Side-chain substitutions in a minibinder against a Streptomyces anti-sigma factor antagonist

The binder covered a largely helical surface of an anti-sigma factor antagonist from Streptomyces, where exposed nonpolar side chains adjoin loops bearing polar, acidic and aromatic residues. The 64-residue minibinder faced this surface with its first and third helices. All structures and binding outcomes described here were computed, not measured.

Target sequence: MMGEPTGTGSRRFLLETRPGGHPGTVVLILNGELDHDTVAPLRTALTEHRGAARVVVDCSGLRFCDSTGLNVLLKARLRMLPRGGRVDLAGLRPSVDRMFEITGARKIFRVYEDRGAALDDGSGRGRSDAPTTEDSASSGST

Starting binder sequence: SPDIKSLVEELIYLLRIDYYINYGGRNPRASARSYVERVVRTKPLTEEQKRYIRDYLEYVEEYV

This is the structural model for those sequences.
Amino acid sequence: MMGEPTGTGSRRFLLETRPGGHPGTVVLILNGELDHDTVAPLRTALTEHRGAARVVVDCSGLRFCDSTGLNVLLKARLRMLPRGGRVDLAGLRPSVDRMFEITGARKIFRVYEDRGAALDDGSGRGRSDAPTTEDSASSGST
Amino acid sequence: SPDIKSLVEELIYLLRIDYYINYGGRNPRASARSYVERVVRTKPLTEEQKRYIRDYLEYVEEYV
Repeated sequence: MMGEPTGTGSRRFLLETRPGGHPGTVVLILNGELDHDTVAPLRTALTEHRGAARVVVDCSGLRFCDSTGLNVLLKARLRMLPRGGRVDLAGLRPSVDRMFEITGARKIFRVYEDRGAALDDGSGRGRSDAPTTEDSASSGST
Repeated sequence: SPDIKSLVEELIYLLRIDYYINYGGRNPRASARSYVERVVRTKPLTEEQKRYIRDYLEYVEEYV
């Protein structure tokens, strides 16, 4: 009933978590606008999955991202890097992709056309692959 | 080679732009523009860094 996302209380940002189909891979699906006021769910999810071998962030529903959102993604990548984990992006819309290009972030992340391409195989990531361990089979639809 | 830590450190300027756009009083865009003008005038930035700060301001202004 009160699921109208256009309401001010709905937040301009929604996040869903799904398993990625491979051990240690998690997909975060973003919808809406990511900024200083809306970033907390993403920060929390990235912190929760800091032990994953790979986090794929599906940005196909992301209409806007400011530097606060970028900062959270960069810090998550830094945090996961020593353990061989990765944060990859998928489906950047043109305006967000431009911001990533402006800031130089486009070079930091592997960016895929869409979630399917990312999950189909990041063969270039298999080598940063230490054993996939800290999986978390979050409940969610496959 | 990309230096994630260096990029994170440079974000301080962009985070402040976000602050002014969201909370810059009666005229948030003017506040953000004044901040950017001050930063590019007074901080030890390369011309490339000045350009990306200005381009970022344009990006956030155009979203609305």

Each step was compared with the reference, the best design up to that point. Substituted residues always belong to the binder.

Step 1. Leu7→Met and Asp18→Glu were made in helix 1. Leu7 had touched target Leu74 and Ala105, while Asp18 had hydrogen-bonded to target Ser67 and the backbone of Ser67 and Thr68. Due to these substitutions, the predicted interaction was severely undermined. No reliable pose emerged, so the loss could not be traced to either longer side chain.

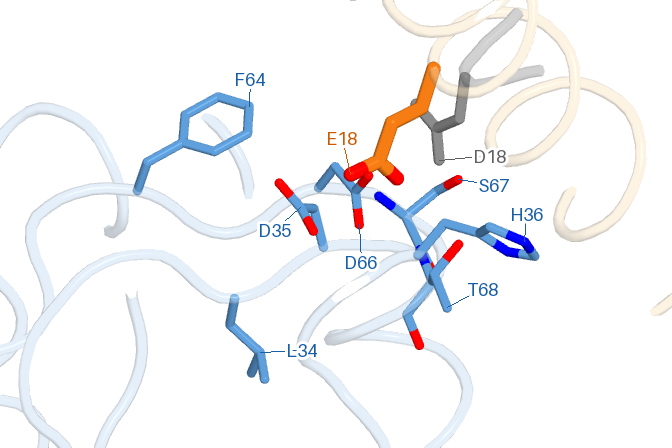
Asp18→Glu overlaid on the earlier pose, with the old side chain gray, the new one orange, and target residues including Asp66, Ser67 and Thr68 blue. Dashes in these pictures mark polar contacts in a single prediction; the text goes by what most predictions agree on, which may be fewer bonds.

Step 2. Tyr52→Arg replaced a helix 3 residue lying against target Ile102 and Thr103. The predicted consequence for complex formation was a large gain, and the variant became the reference. Arginine touched the same residues, so the contacts did not explain the improvement.

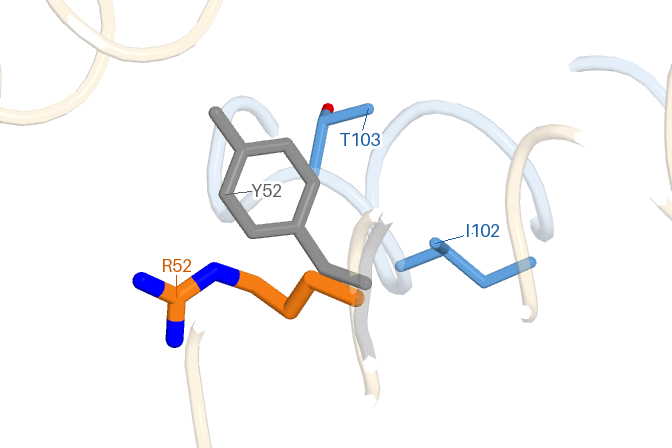
Tyr52→Arg beside target Ile102 and Thr103.

Step 3. Leu7→Asn altered a side chain resting on target Leu74, Thr103 and Ala105. Where this substitution was made, modelled affinity fell sharply. Asn7 reached only target Ile108, and binder Leu11, Leu15 and Arg52 also lost contacts. A short polar amide probably could not replace leucine on this mostly nonpolar patch.

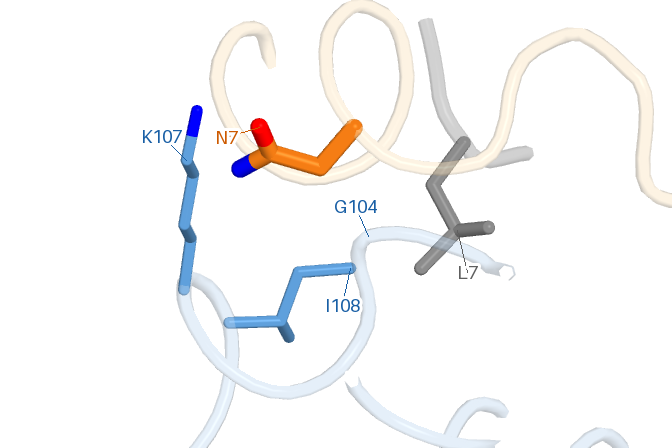
Leu7→Asn near target Gly104, Lys107 and Ile108, with the old binder overlaid on the new pose.

Step 4. Leu15→Ser was combined with Tyr56→Glu. Both original residues had hydrogen-bonded to target Ser67, Leu15 through its backbone, and they had touched target Thr68 and Met99, respectively. The pair was predicted to be strongly affinity-reducing. The binder could not be placed with confidence; removing bulky side chains around target Ser67 was a plausible cause, but their separate effects were unresolved.

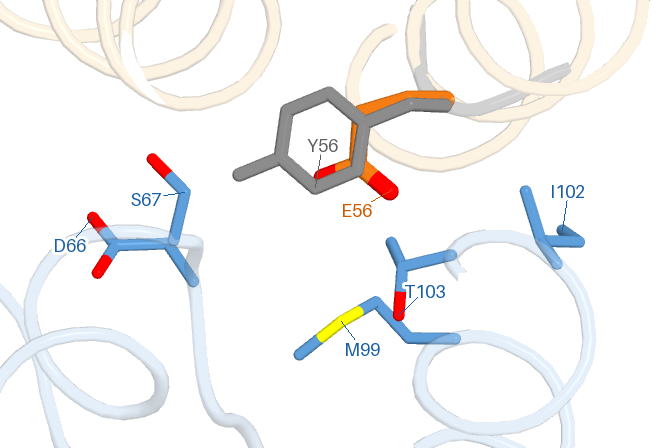
Tyr56→Glu overlaid on the earlier pose, near target Ser67, Met99 and Ile102.

Step 5. Ile4→Val shortened a helix 1 residue touching target Leu74, Arg77, Leu78 and Ile108. Swapping in valine left predicted binding about equally good, and the reference was kept. Val4 retained only target Ile108, suggesting that isoleucine's wider reach contributed little.

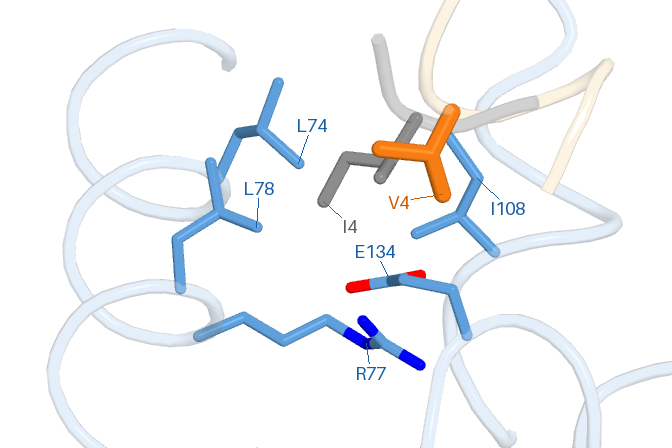
Ile4→Val with target Leu74, Arg77, Leu78 and Ile108.

Step 6. Ile4→Val was repeated alongside Ile12→Gln, at a helix 1 position with no persistent target contact. Due to this pair, the predicted interaction was reinforced, and both substitutions entered the reference. Val4 again touched only target Ile108 and Gln12 made no lasting contact, while binder Asp3 gained target Lys107 and Ile108. Comparison with step 5 pointed to Gln12, perhaps because a polar residue better suited a position outside the interface.

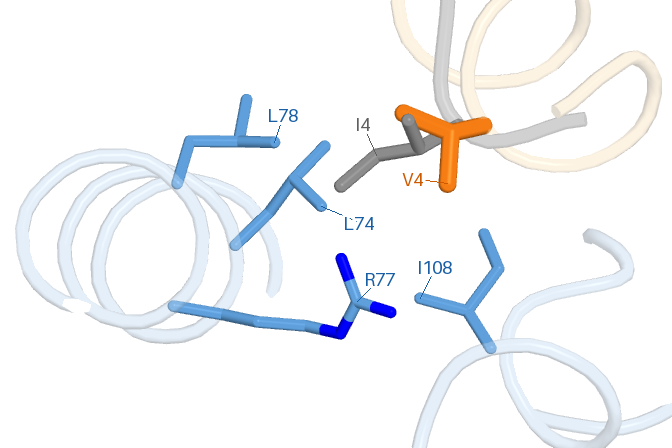
Ile4→Val in the paired variant, with target Leu74, Arg77, Leu78 and Ile108.

Step 7. Asp18→Phe and Tyr20→Phe changed the hydrogen-bonding partner of target Ser67 and Thr68 and a nearby residue without a lasting target contact. The computed consequence for complex formation was a large loss. No dependable pose was obtained. Phenylalanine cannot make aspartate's hydrogen bonds, a likely cause, although position 20 was not tested separately.

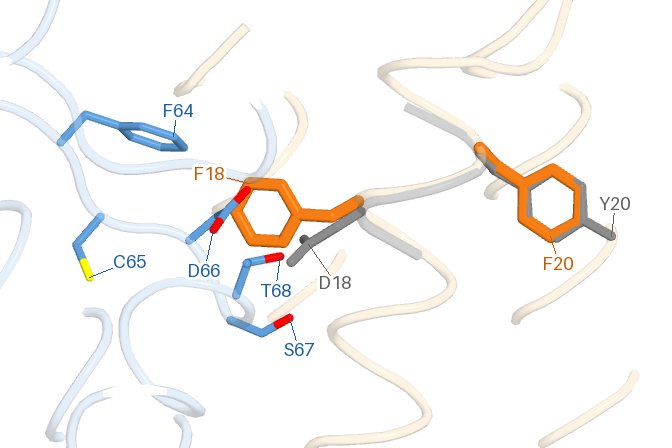
Asp18→Phe and Tyr20→Phe overlaid on the earlier pose, near target Phe64 through Thr68.

Step 8. Tyr59→Met replaced a helix 3 residue that lay against target Phe64 and Met99 and hydrogen-bonded to the backbone of Cys65. Where methionine was introduced, predicted affinity dropped steeply. Met59 touched target Met99 and Ile102 but lost both Phe64 and the hydrogen bond, suggesting that nonpolar bulk alone was insufficient.

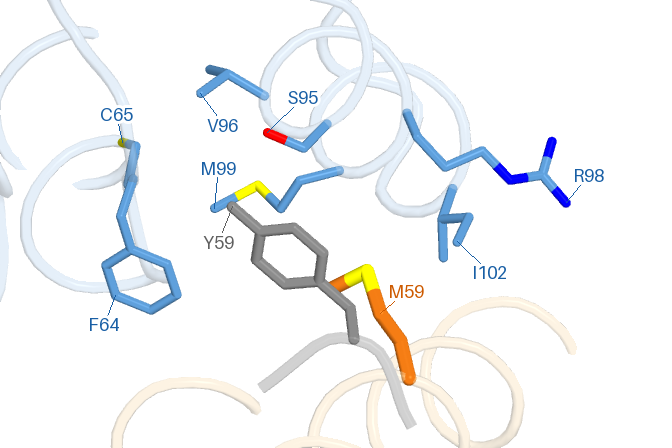
Tyr59→Met among target Phe64, Cys65, Met99 and Ile102.

Step 9. Tyr59→Phe removed only the hydroxyl that had bonded to target Cys65. This substitution was computed to be strongly affinity-reducing. Like methionine, Phe59 touched target Met99 and Ile102 but not Phe64. Since the ring was retained, the result implicated the hydroxyl and its bond to the target backbone.

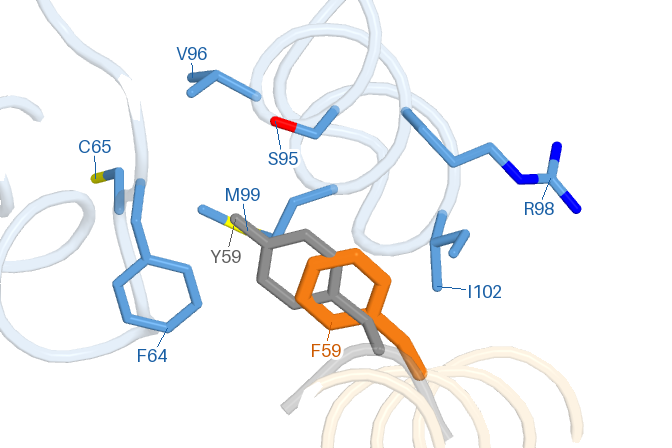
Tyr59→Phe among target Phe64, Cys65, Met99 and Ile102.

Step 10. Leu14→Met accompanied Tyr59→Phe. Leu14, in helix 1, had touched target Ser67 and Thr103 and bonded to Ser67 through its backbone. Swapping in both residues left a much weaker predicted binder. Met14 kept the backbone bond and target Thr103, while Phe59 retained target Phe64 but lacked the Cys65 bond. The missing hydroxyl could again account for the loss, leaving methionine's own effect uncertain.

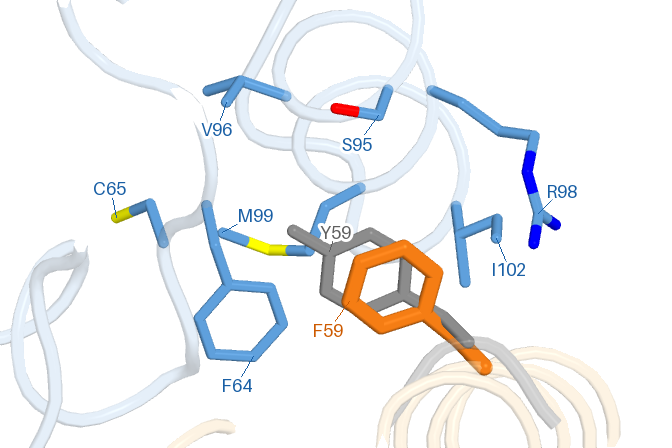
Tyr59→Phe in the paired variant, near target Phe64, Cys65, Met99 and Ile102.

Step 11. Leu11→Glu changed a helix 1 residue in contact with target Asn71. Due to this substitution, the modelled interaction was greatly undermined. Glu11 reached target Leu70, Asn71 and Leu74, and binder Asp18 lost its bond to the target Thr68 backbone. Despite the wider contact, a carboxylate between leucines probably shed water without finding a compensating charge.

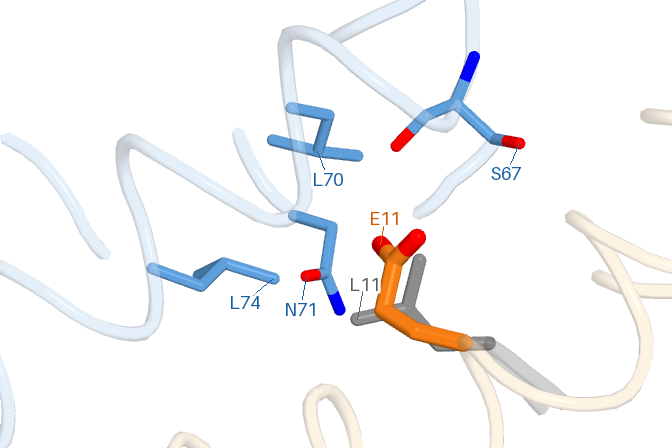
Leu11→Glu beside target Ser67, Leu70, Asn71 and Leu74.

Step 12. Asp18→Phe, at the contact with target Ser67 and Thr68, was paired with Gly25→Val, at a loop position with no stable target contact. The predicted consequence was a large loss in complex formation. Again no trustworthy pose emerged. The substitution shared with step 7 was the likelier cause, although valine might also have strained the loop.

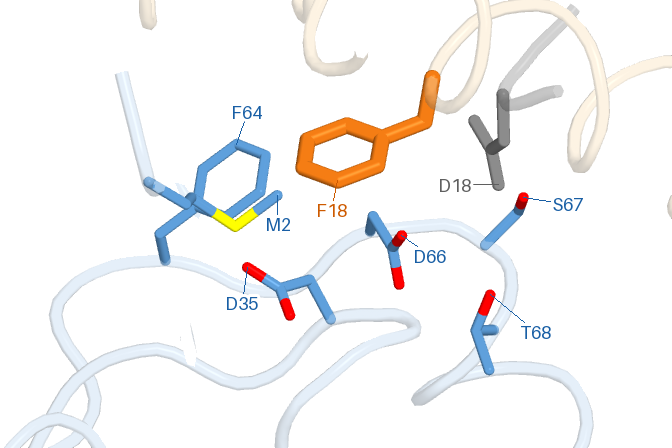
Asp18→Phe near target Asp35, Phe64, Asp66, Ser67 and Thr68.

Step 13. Asp18→Tyr alone replaced the aspartate, which had bonded to target Ser67 and Thr68 while lying near the like-charged Asp66. Where tyrosine stood, computed affinity fell far below the reference. Tyr18 hydrogen-bonded to target Asp35 and touched Phe64 and Asp66, but the original bonds were gone. Those bonds apparently outweighed any relief of charge repulsion.

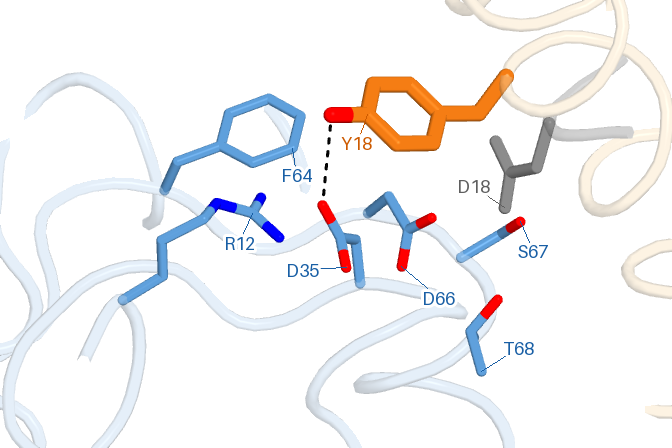
Asp18→Tyr near target Asp35, Phe64, Asp66, Ser67 and Thr68.

Step 14. Glu10→Leu altered a helix 1 residue that had no consistent target contact. The substitution was predicted to be affinity-enhancing and was carried into the reference. Leu10 settled against target Thr103, binder Arg52 gained hydrogen bonds to the backbone of target Ile102 and Thr103, and binder Val4 reached target Leu78. Leucine probably extended the nonpolar face and may have helped position the arginine.

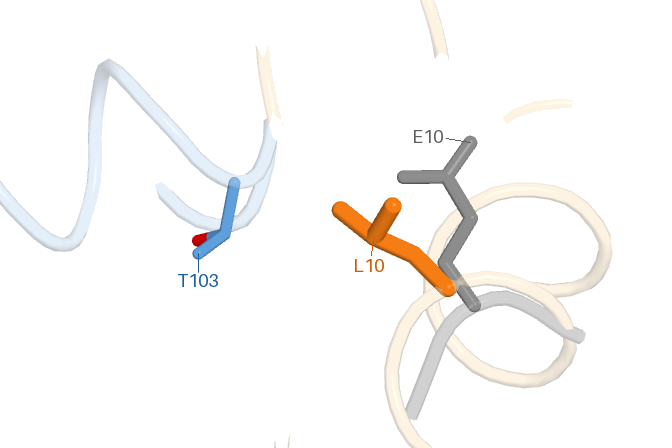
Glu10→Leu beside target Thr103.

Step 15. Leu7→Asp replaced a side chain now surrounded by target Leu70, Leu74, Thr103, Ala105 and Ile108. Swapping in aspartate left a far weaker binder by prediction. No pose could be assigned reliably. As with asparagine, a short polar group, here also charged, seemed poorly matched to this patch.

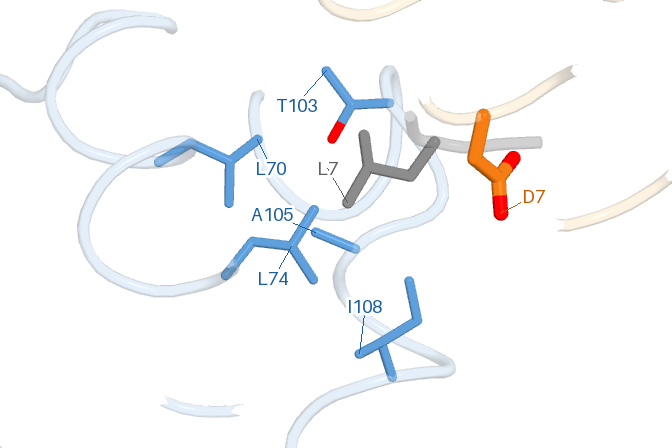
Leu7→Asp overlaid on the earlier pose, among target Leu70, Leu74, Thr103, Ala105 and Ile108.

Step 16. Ser6→Asp and Glu9→Lys changed helix 1 residues without sustained target contacts. With both in place, the predicted interaction was essentially undisturbed, and the reference was retained. Neither new side chain engaged the target, which probably explained the tolerance of altered charge.

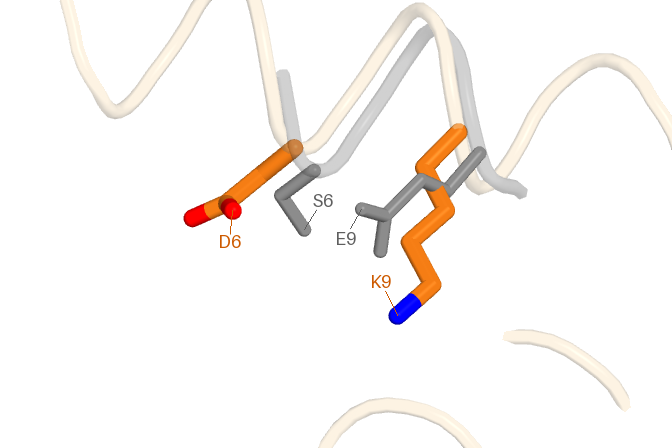
Ser6→Asp and Glu9→Lys, with no target residue close enough to be drawn.

The best design overall came from step 14 and carried Ile4→Val, Glu10→Leu, Ile12→Gln and Tyr52→Arg. Its interface was modelled with confidence, and its predicted binding was far better than that of the starting design.

Final binder sequence: SPDVKSLVELLQYLLRIDYYINYGGRNPRASARSYVERVVRTKPLTEEQKRRIRDYLEYVEEYV

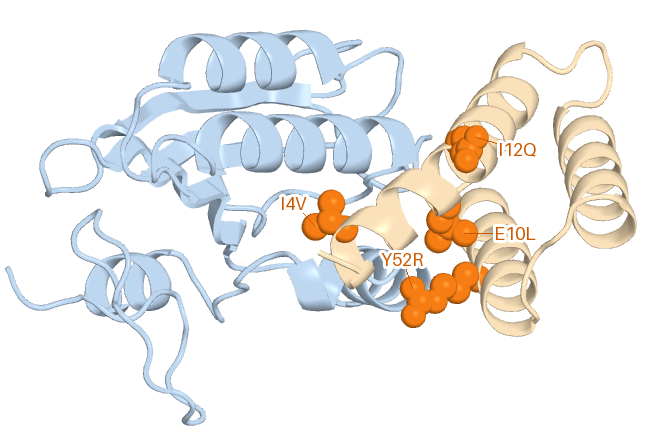
The final complex, with the target pale blue, the binder pale orange, and side chains differing from the start as orange spheres.

Taken together, the predictions favored a nonpolar helix 1 face combined with specific hydrogen bonds to the target backbone. They preferred leucine at binder position 7 against target Leu70, Leu74 and Ile108, at position 10 against Thr103, and at position 11 against Asn71. The favored hydrogen-bonding residues were binder Asp18 for target Ser67 and Thr68, binder Tyr59 for target Cys65, and binder Arg52 for target Ile102 and Thr103. Binder Leu14, Leu15 and Tyr56 surrounded target Ser67 and appeared worth keeping, although none was tested alone.

Binder position 4 accepted valine or isoleucine, glutamine was preferred at 12, and positions 6 and 9 tolerated a joint change in charge. The predictions argued against short polar residues at 7, a carboxylate at 11, aromatic rings at 18, and loss of the tyrosine hydroxyl at 59.